Shaping a helical minibinder against FAD synthase

The starting design is a 67-residue minibinder whose three helices sit against FAD synthase, with the third helix supplying most of the interface. All structures and outcomes described here come from computation, and none reflects a measured affinity.

Target sequence: MRRVIAQGTFDILHPGHVHYLSDAASLGDELHVIIARGENVTHKPKPILDGRQRRDMVAALDVVDEAHLGHVEDIFVPIEEIDPDVIVLGYDQHHDEDGIKAALDARGIDCEVTRATPRELRHDDELLSTGRIIDRIVERRC

Starting design: SMSVREQLEEVLRILKRAAEANGGFAERFARLQAEAERFLAEGTEAQQRDVLKKVSNMIILLAAEDQ

Modelled complex:
């Protein structure tokens, strides 16, 4: 049994999220998704939607076996409980896989770290980020 | 395999880079960064392990924000 972890905020879902989770699911037998708690988001604006709602929406996706809210203080609590074979990072040119691997090694977690493939636009009108969706809502409805 | 010191240095390098790109994150990281740098310079291995746990938590949470 190969267990895969994906993680993220998953605020307003978009095709980029679906692509990331589909890629992650292809790497194992079970896909477990850890949903970041809003109070733990520090580098971006706070999410629009409540964490329980975001978890429930992700759990409804066909490729997802389980969705979990992250721990209020220590993200490694759910990671250790799941005991993954693979942790999949989203496509991001600013991520450093070596640093993530070092952090996992420091906590005694022996798993592969890999990165999902990028999701290219399939149509000119696709929106592949929560921010762009919010912008479009403001543009059309405010 | 990497030593505790080497693991701490690697994780800290990534967080410092993120702090250069985002002032809000830099403010939240500042106390932990100062503690980690102090323990690298003159801390015991036990102190380094303790702060490594904290920075490891922060780097994983930071990675999750991209999704």
């Amino acid at each position: 049994m190969r267990r895969v972890i994906a993680q993220g905020t998953f605020d307003i879902l978009h095709p980029g999220h679906v692509h990331y989770l589909s890629d992650a699911a292809s790497l194992g037998d079970e896909l477990h998704v850890i949903i970041a708690r809003g109070e733990n988001v520090t580098h971006k604006p706070k999410p629009i939607l409540d964490g329980r709602q975001r978890r429930d929406m992700v759990a409804a996706l066909d490729v997802v076996d389980e969705a979990h809210l992250g721990h209020v203080e220590d993200i490694f609590v759910p990671i250790e409980e799941i005991d993954p074979d693979v942790i999949v990072l989203g496509y991001d040119q600013h991520h450093d896989e070596d640093g993530i691997k070092a952090a996992l090694d420091a906590r005694g977690i022996d798993c592969e770290v890999t990165r999902a493939t990028p999701r290219e636009l399939r149509h000119d009108d696709e929106l592949l980020s929560t921010g762009r969706i919010i912008d479009r809502i403001v543009e059309r409805r405010c | 395999s990497m030593s505790v010191r080497e693991q701490l240095e690697e994780v800290l390098r990534i967080l410092k880079r993120a702090a250069e790109a985002n002032g809000g994150f830099a403010e939240r990281f500042a106390r932990l960064q100062a503690e980690a740098e102090r323990f690298l310079a003159e801390g015991t291995e036990a102190q380094q392990r303790d702060v490594l746990k904290k920075v490891s938590n922060m780097i994983i949470l930071l990675a999750a924000e991209d999704q």

Along helix 3, binder S56, I59, I60 and L61 cover a largely nonpolar target surface that includes I75, F76, I100 and A103. Binder N57 hydrogen bonds to the target backbone beside this patch, E65 to the target loop from T42 to K44, and the terminal Q67 to target F10 and H17. Binder helix 1 lies along the target helix bearing G99, A102 and A106, while binder N22, F25 and R28 gather around target T42 and H43. Each trial mutates the running best, which at first is this design.

Trial 1 makes N57S, and the variant is predicted to bind more weakly. Binder N57 hydrogen bonds to the backbone of target E73 and I75. Serine is also polar, but it is shorter and may be unable to bridge the two. The variant cannot be placed reliably on the target, so this remains an inference.

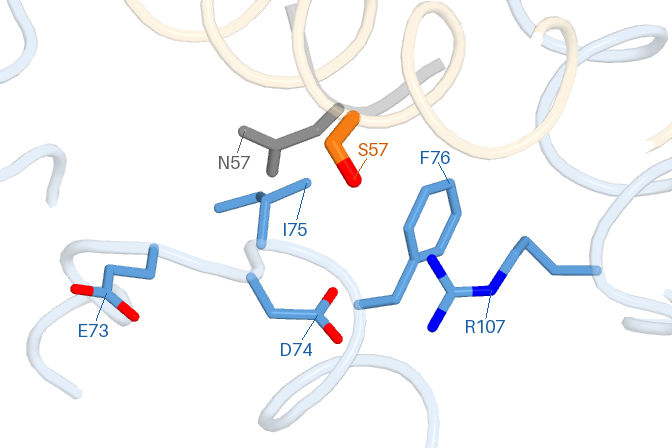
N57S, with the old side chain in gray, the new one in orange, and target E73, D74, I75, F76 and R107 in blue. Dashes in these pictures mark polar contacts in a single prediction; the description keeps to bonds found in a majority of the models.

Trial 2 tries S56I, which is predicted to bind far more weakly. The small binder serine fits against target F76 and A103. Isoleucine might seem a good match for such nonpolar neighbors, but its branched side chain probably needs more room than they leave. No dependable model of the complex emerges to confirm this.

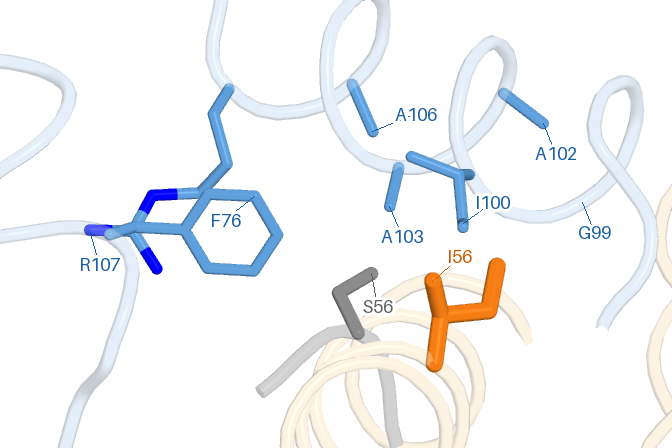
S56I among target residues including F76, I100, A103 and R107.

In trial 3, N57W gives a binder expected to bind far more weakly. Its position on the target is uncertain, but the chemistry suggests a cause. A bulky indole is unlikely to reproduce the hydrogen bonds that the compact amide makes with the backbone of target E73 and I75.

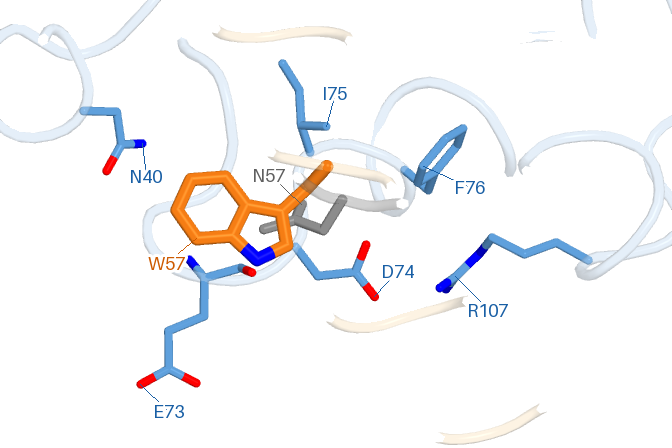
N57W beside target N40, E73 through F76, and R107.

Trial 4 introduces F25I, and the design is predicted to bind about as tightly as before. In the loop after binder helix 1, either side chain rests on target H43, so the aromatic ring seems dispensable. Elsewhere, binder R17 gains a salt bridge to target D96, binder R28 gains hydrogen bonds, and binder E10 leaves the like-charged target D98, while binder K53 loses its backbone hydrogen bond to target R107. These shifts bring no net benefit, and F25 stays.

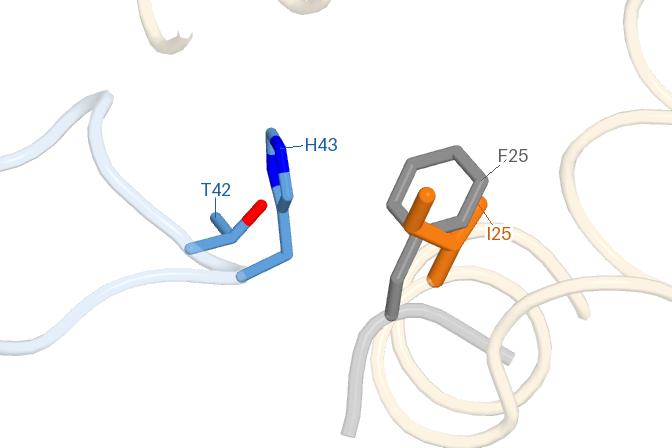
F25I next to target T42 and H43.

With S56R/N57I, trial 5 is predicted to bind far more weakly. Arginine puts a long, charged side chain where binder S56 meets target F76 and A103, and isoleucine removes the hydrogen-bonding amide of binder N57. Either could be harmful. With both changed together and no trustworthy structure, their effects cannot be separated.

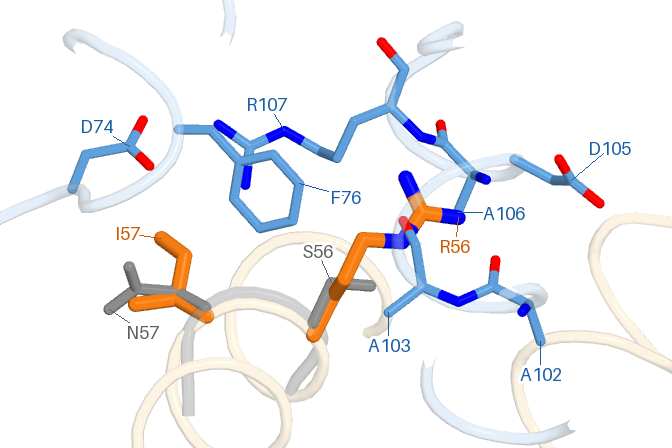
S56R/N57I laid onto the earlier design's pose, near target D74, F76, A103 and R107.

Trial 6, A64L, is computed to bind more weakly. Binder A64 lies near the end of helix 3, with its methyl group against target Q7. Leucine may overfill this space and push the helix away, although the modelled placement is too uncertain to show its contacts.

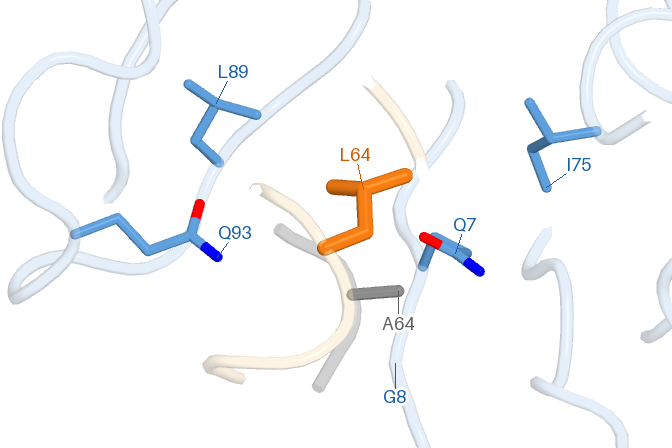
A64L with target Q7, G8, I75, L89 and Q93.

Trial 7 combines L61A/A63L, and the pair is predicted to bind far more weakly. Binder L61 lies against target N40 and I75, whereas binder A63 only grazes target Q7 and I100. The swap plausibly removes useful packing at one site and crowds the other, but it yields no reliable complex, and neither mutation can be blamed alone.

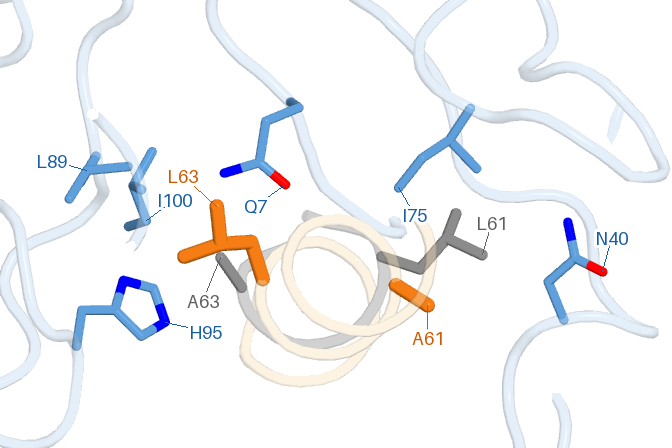
L61A/A63L with target Q7, N40, I75, L89, H95 and I100.

The N57R variant of trial 8 is expected to bind more weakly. A positive charge might appear suited to the nearby target E73 and D74, yet the original asparagine bonds to backbone atoms. Arginine probably cannot match that short-range geometry. Where it would settle is unresolved.

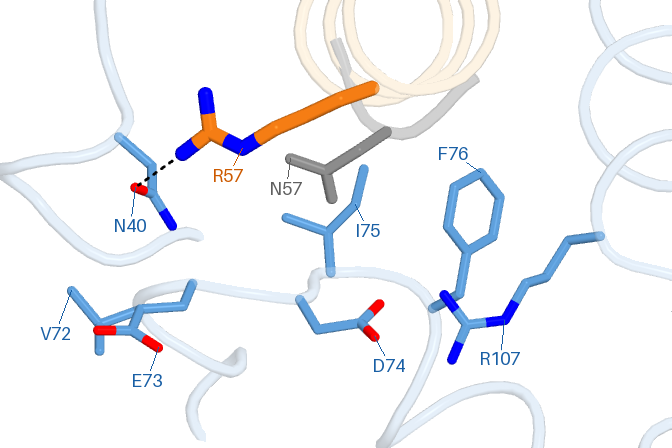
N57R near target N40, V72 through F76, and R107.

Trial 9 makes N57D and is predicted to bind far more weakly. Aspartate is almost the same size as asparagine, but its charged side chain cannot donate a hydrogen bond and may be repelled by target E73 and D74. Although no clear binding arrangement is available, the result suggests that size alone is not enough at binder position 57. The starting design remains the running best.

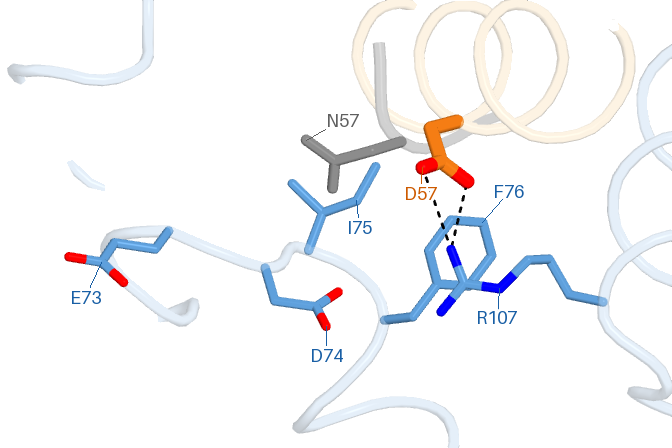
N57D beside target E73, D74, I75, F76 and R107.

Trial 10 makes N22R, and the variant is predicted to bind more tightly. At the end of binder helix 1, asparagine touches target H43 and hydrogen bonds to its backbone. Arginine gives up that bond but reaches both target H43 and H94, and binder A21 also meets H94. Spanning two target loops may be what helps. Binder R17 again pairs with target D96 and binder E10 leaves target D98, though the same shifts bring no net gain in trial 4. N22R is carried forward.

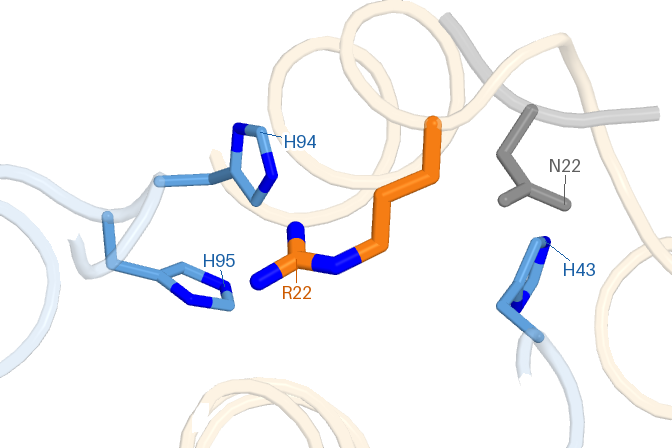
N22R, with the old binder laid onto the new pose, beside target H43, H94 and H95.

Adding I14V in trial 11 gives a design expected to bind more tightly. On binder helix 1, both isoleucine and valine lie against target G99. Glycine has no side chain, so a shorter partner may let the helices settle more comfortably. Binder D66 gains a hydrogen bond to target H95, while binder R22 loses target H94 and binder A63 loses target Q93 and H95. This mixed exchange does not clearly explain the gain. V14 joins the running best.

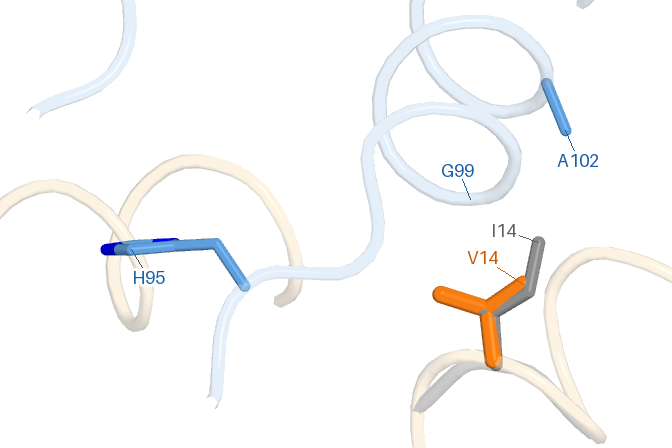
I14V facing target H95, G99 and A102.

Trial 12 introduces F29V, which is computed to bind more tightly. The phenylalanine on binder helix 2 touches target T42 and H43, and valine keeps only H43. However, the backbones of binder G24 and A26 now hydrogen bond to target H43, and A26 rests against target T42. Removing the large ring appears to let the binder loop close in on the target. The mutation is kept.

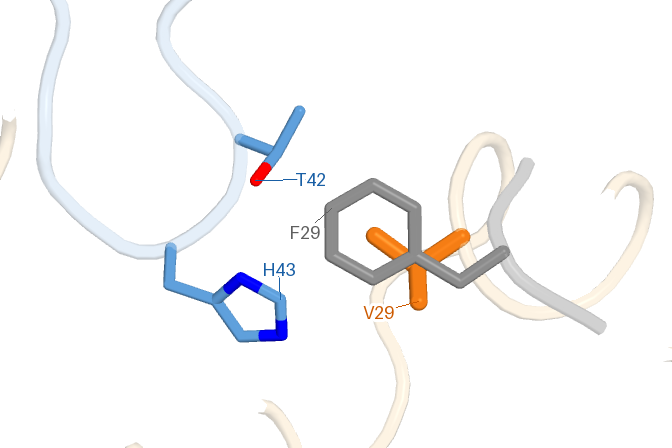
F29V alongside target T42 and H43.

In trial 13, L61F is predicted to make the design bind more weakly. Phenylalanine meets the same target residues as leucine, N40 and I75, so its extra bulk finds no new partner. Binder R22 and D66 pick up target H94, but binder Q67 loses its packing against target F10. The rigid ring may shift the way helix 3 sits. L61 is retained.

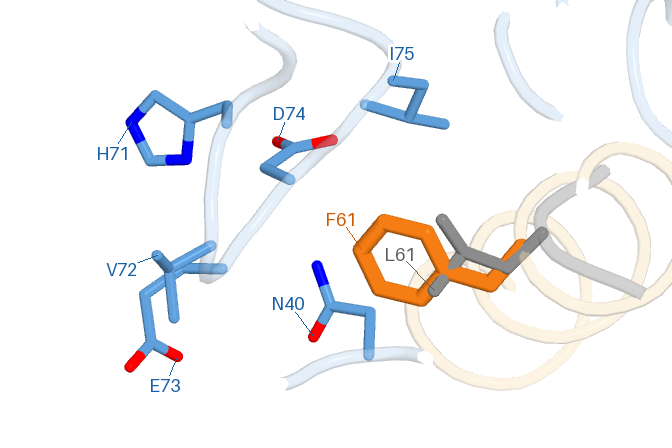
L61F with target N40 and H71 through I75.

Trial 14 pairs V14D/L61M, and the result is expected to bind more weakly. Methionine preserves leucine's contacts with target N40 and I75. Aspartate still touches target G99 and adds hydrogen bonds to target H95 and the backbone of D96, but it also brings a negative charge close to that acidic residue. Meanwhile, binder G24, A26 and R28 lose contacts with target H43, T42 and N40, respectively. Repulsion is a plausible cause, though methionine may contribute, and neither mutation is kept.

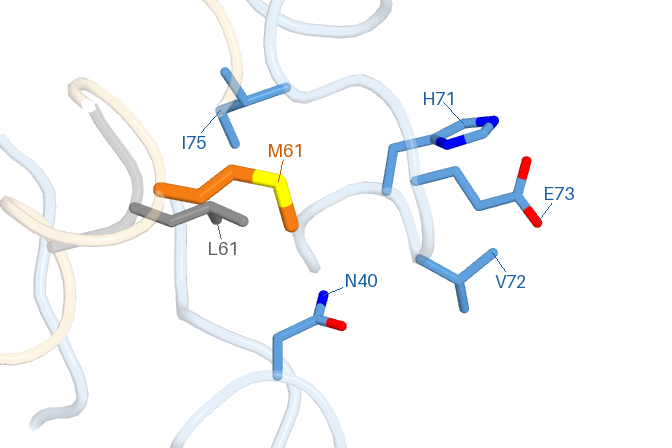
L61M near target N40, H71, V72, E73 and I75.

With F25P/S56A in trial 15, the binder is predicted to bind more tightly. Binder position 25 only brushes target H43 before and after, and alanine keeps serine's contacts with target F76, A103 and R107. The backbone of binder K53 regains its hydrogen bond to target R107. Proline may stiffen the loop, while alanine favors a helix and avoids burying a hydroxyl against nonpolar groups. Neither is tested alone, so the credit belongs to the pair, and both are carried forward.

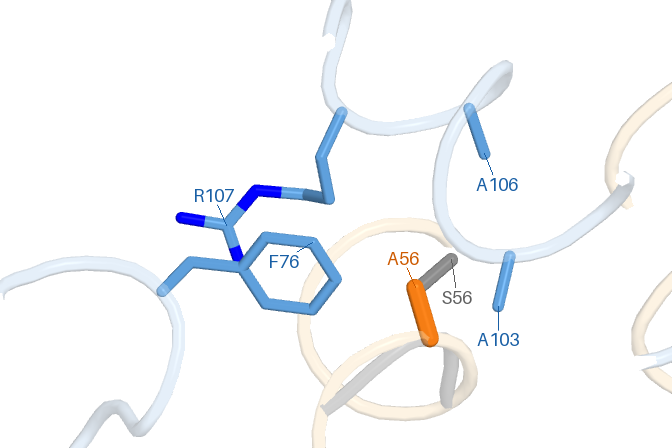
S56A against target F76, A103, A106 and R107.

Trial 16 tries A56L, and the variant is computed to bind more weakly. Leucine keeps alanine's partners and also reaches target A106, but binder L52 loses that same residue, and binder E10 and V11 lose target A102. New contacts elsewhere, including a salt bridge from binder R22 to target D96, do not compensate. The larger side chain seems to wedge the binder away from the target helix, so A56 stays.

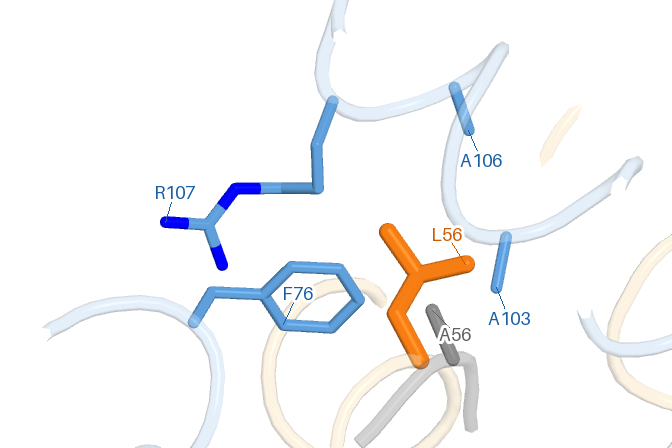
A56L among target F76, A103, A106 and R107.

The best design overall is that of trial 15, which carries I14V/N22R/F25P/F29V/S56A and is predicted to bind far more tightly than the start.

Final design: SMSVREQLEEVLRVLKRAAEARGGPAERVARLQAEAERFLAEGTEAQQRDVLKKVANMIILLAAEDQ

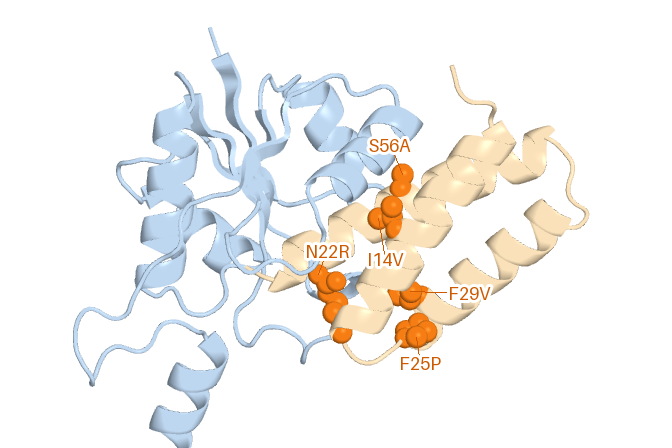
The whole final complex, with the target in pale blue, the binder in pale orange, and side chains that differ from the start as orange spheres.

Against this target, the predictions favor a closely seated helix 3. Binder I60 covers the nonpolar patch of target I75, F76 and I100, with leucine preferred beside it at position 61, while binder E65 and Q67 hydrogen bond at the far end. Positions 60, 65 and 67 are never varied, so their importance is inferred from contacts alone. Binder position 57 favors asparagine, whose amide suits the target backbone at E73 and I75. Positions 56 and 64 favor a side chain as small as alanine.

Around that helix, the predictions favor valine at binder position 14 opposite target G99, arginine at 22 within reach of target H43 and H94, and valine at 29, which appears to give the binder loop access to target H43. Binder position 25 is more tolerant, and proline there does well together with A56. The changes to avoid are bulk at binder positions 56 and 64, phenylalanine at 61, replacement of N57 and, more tentatively, negative charge near target E73, D74 or D96.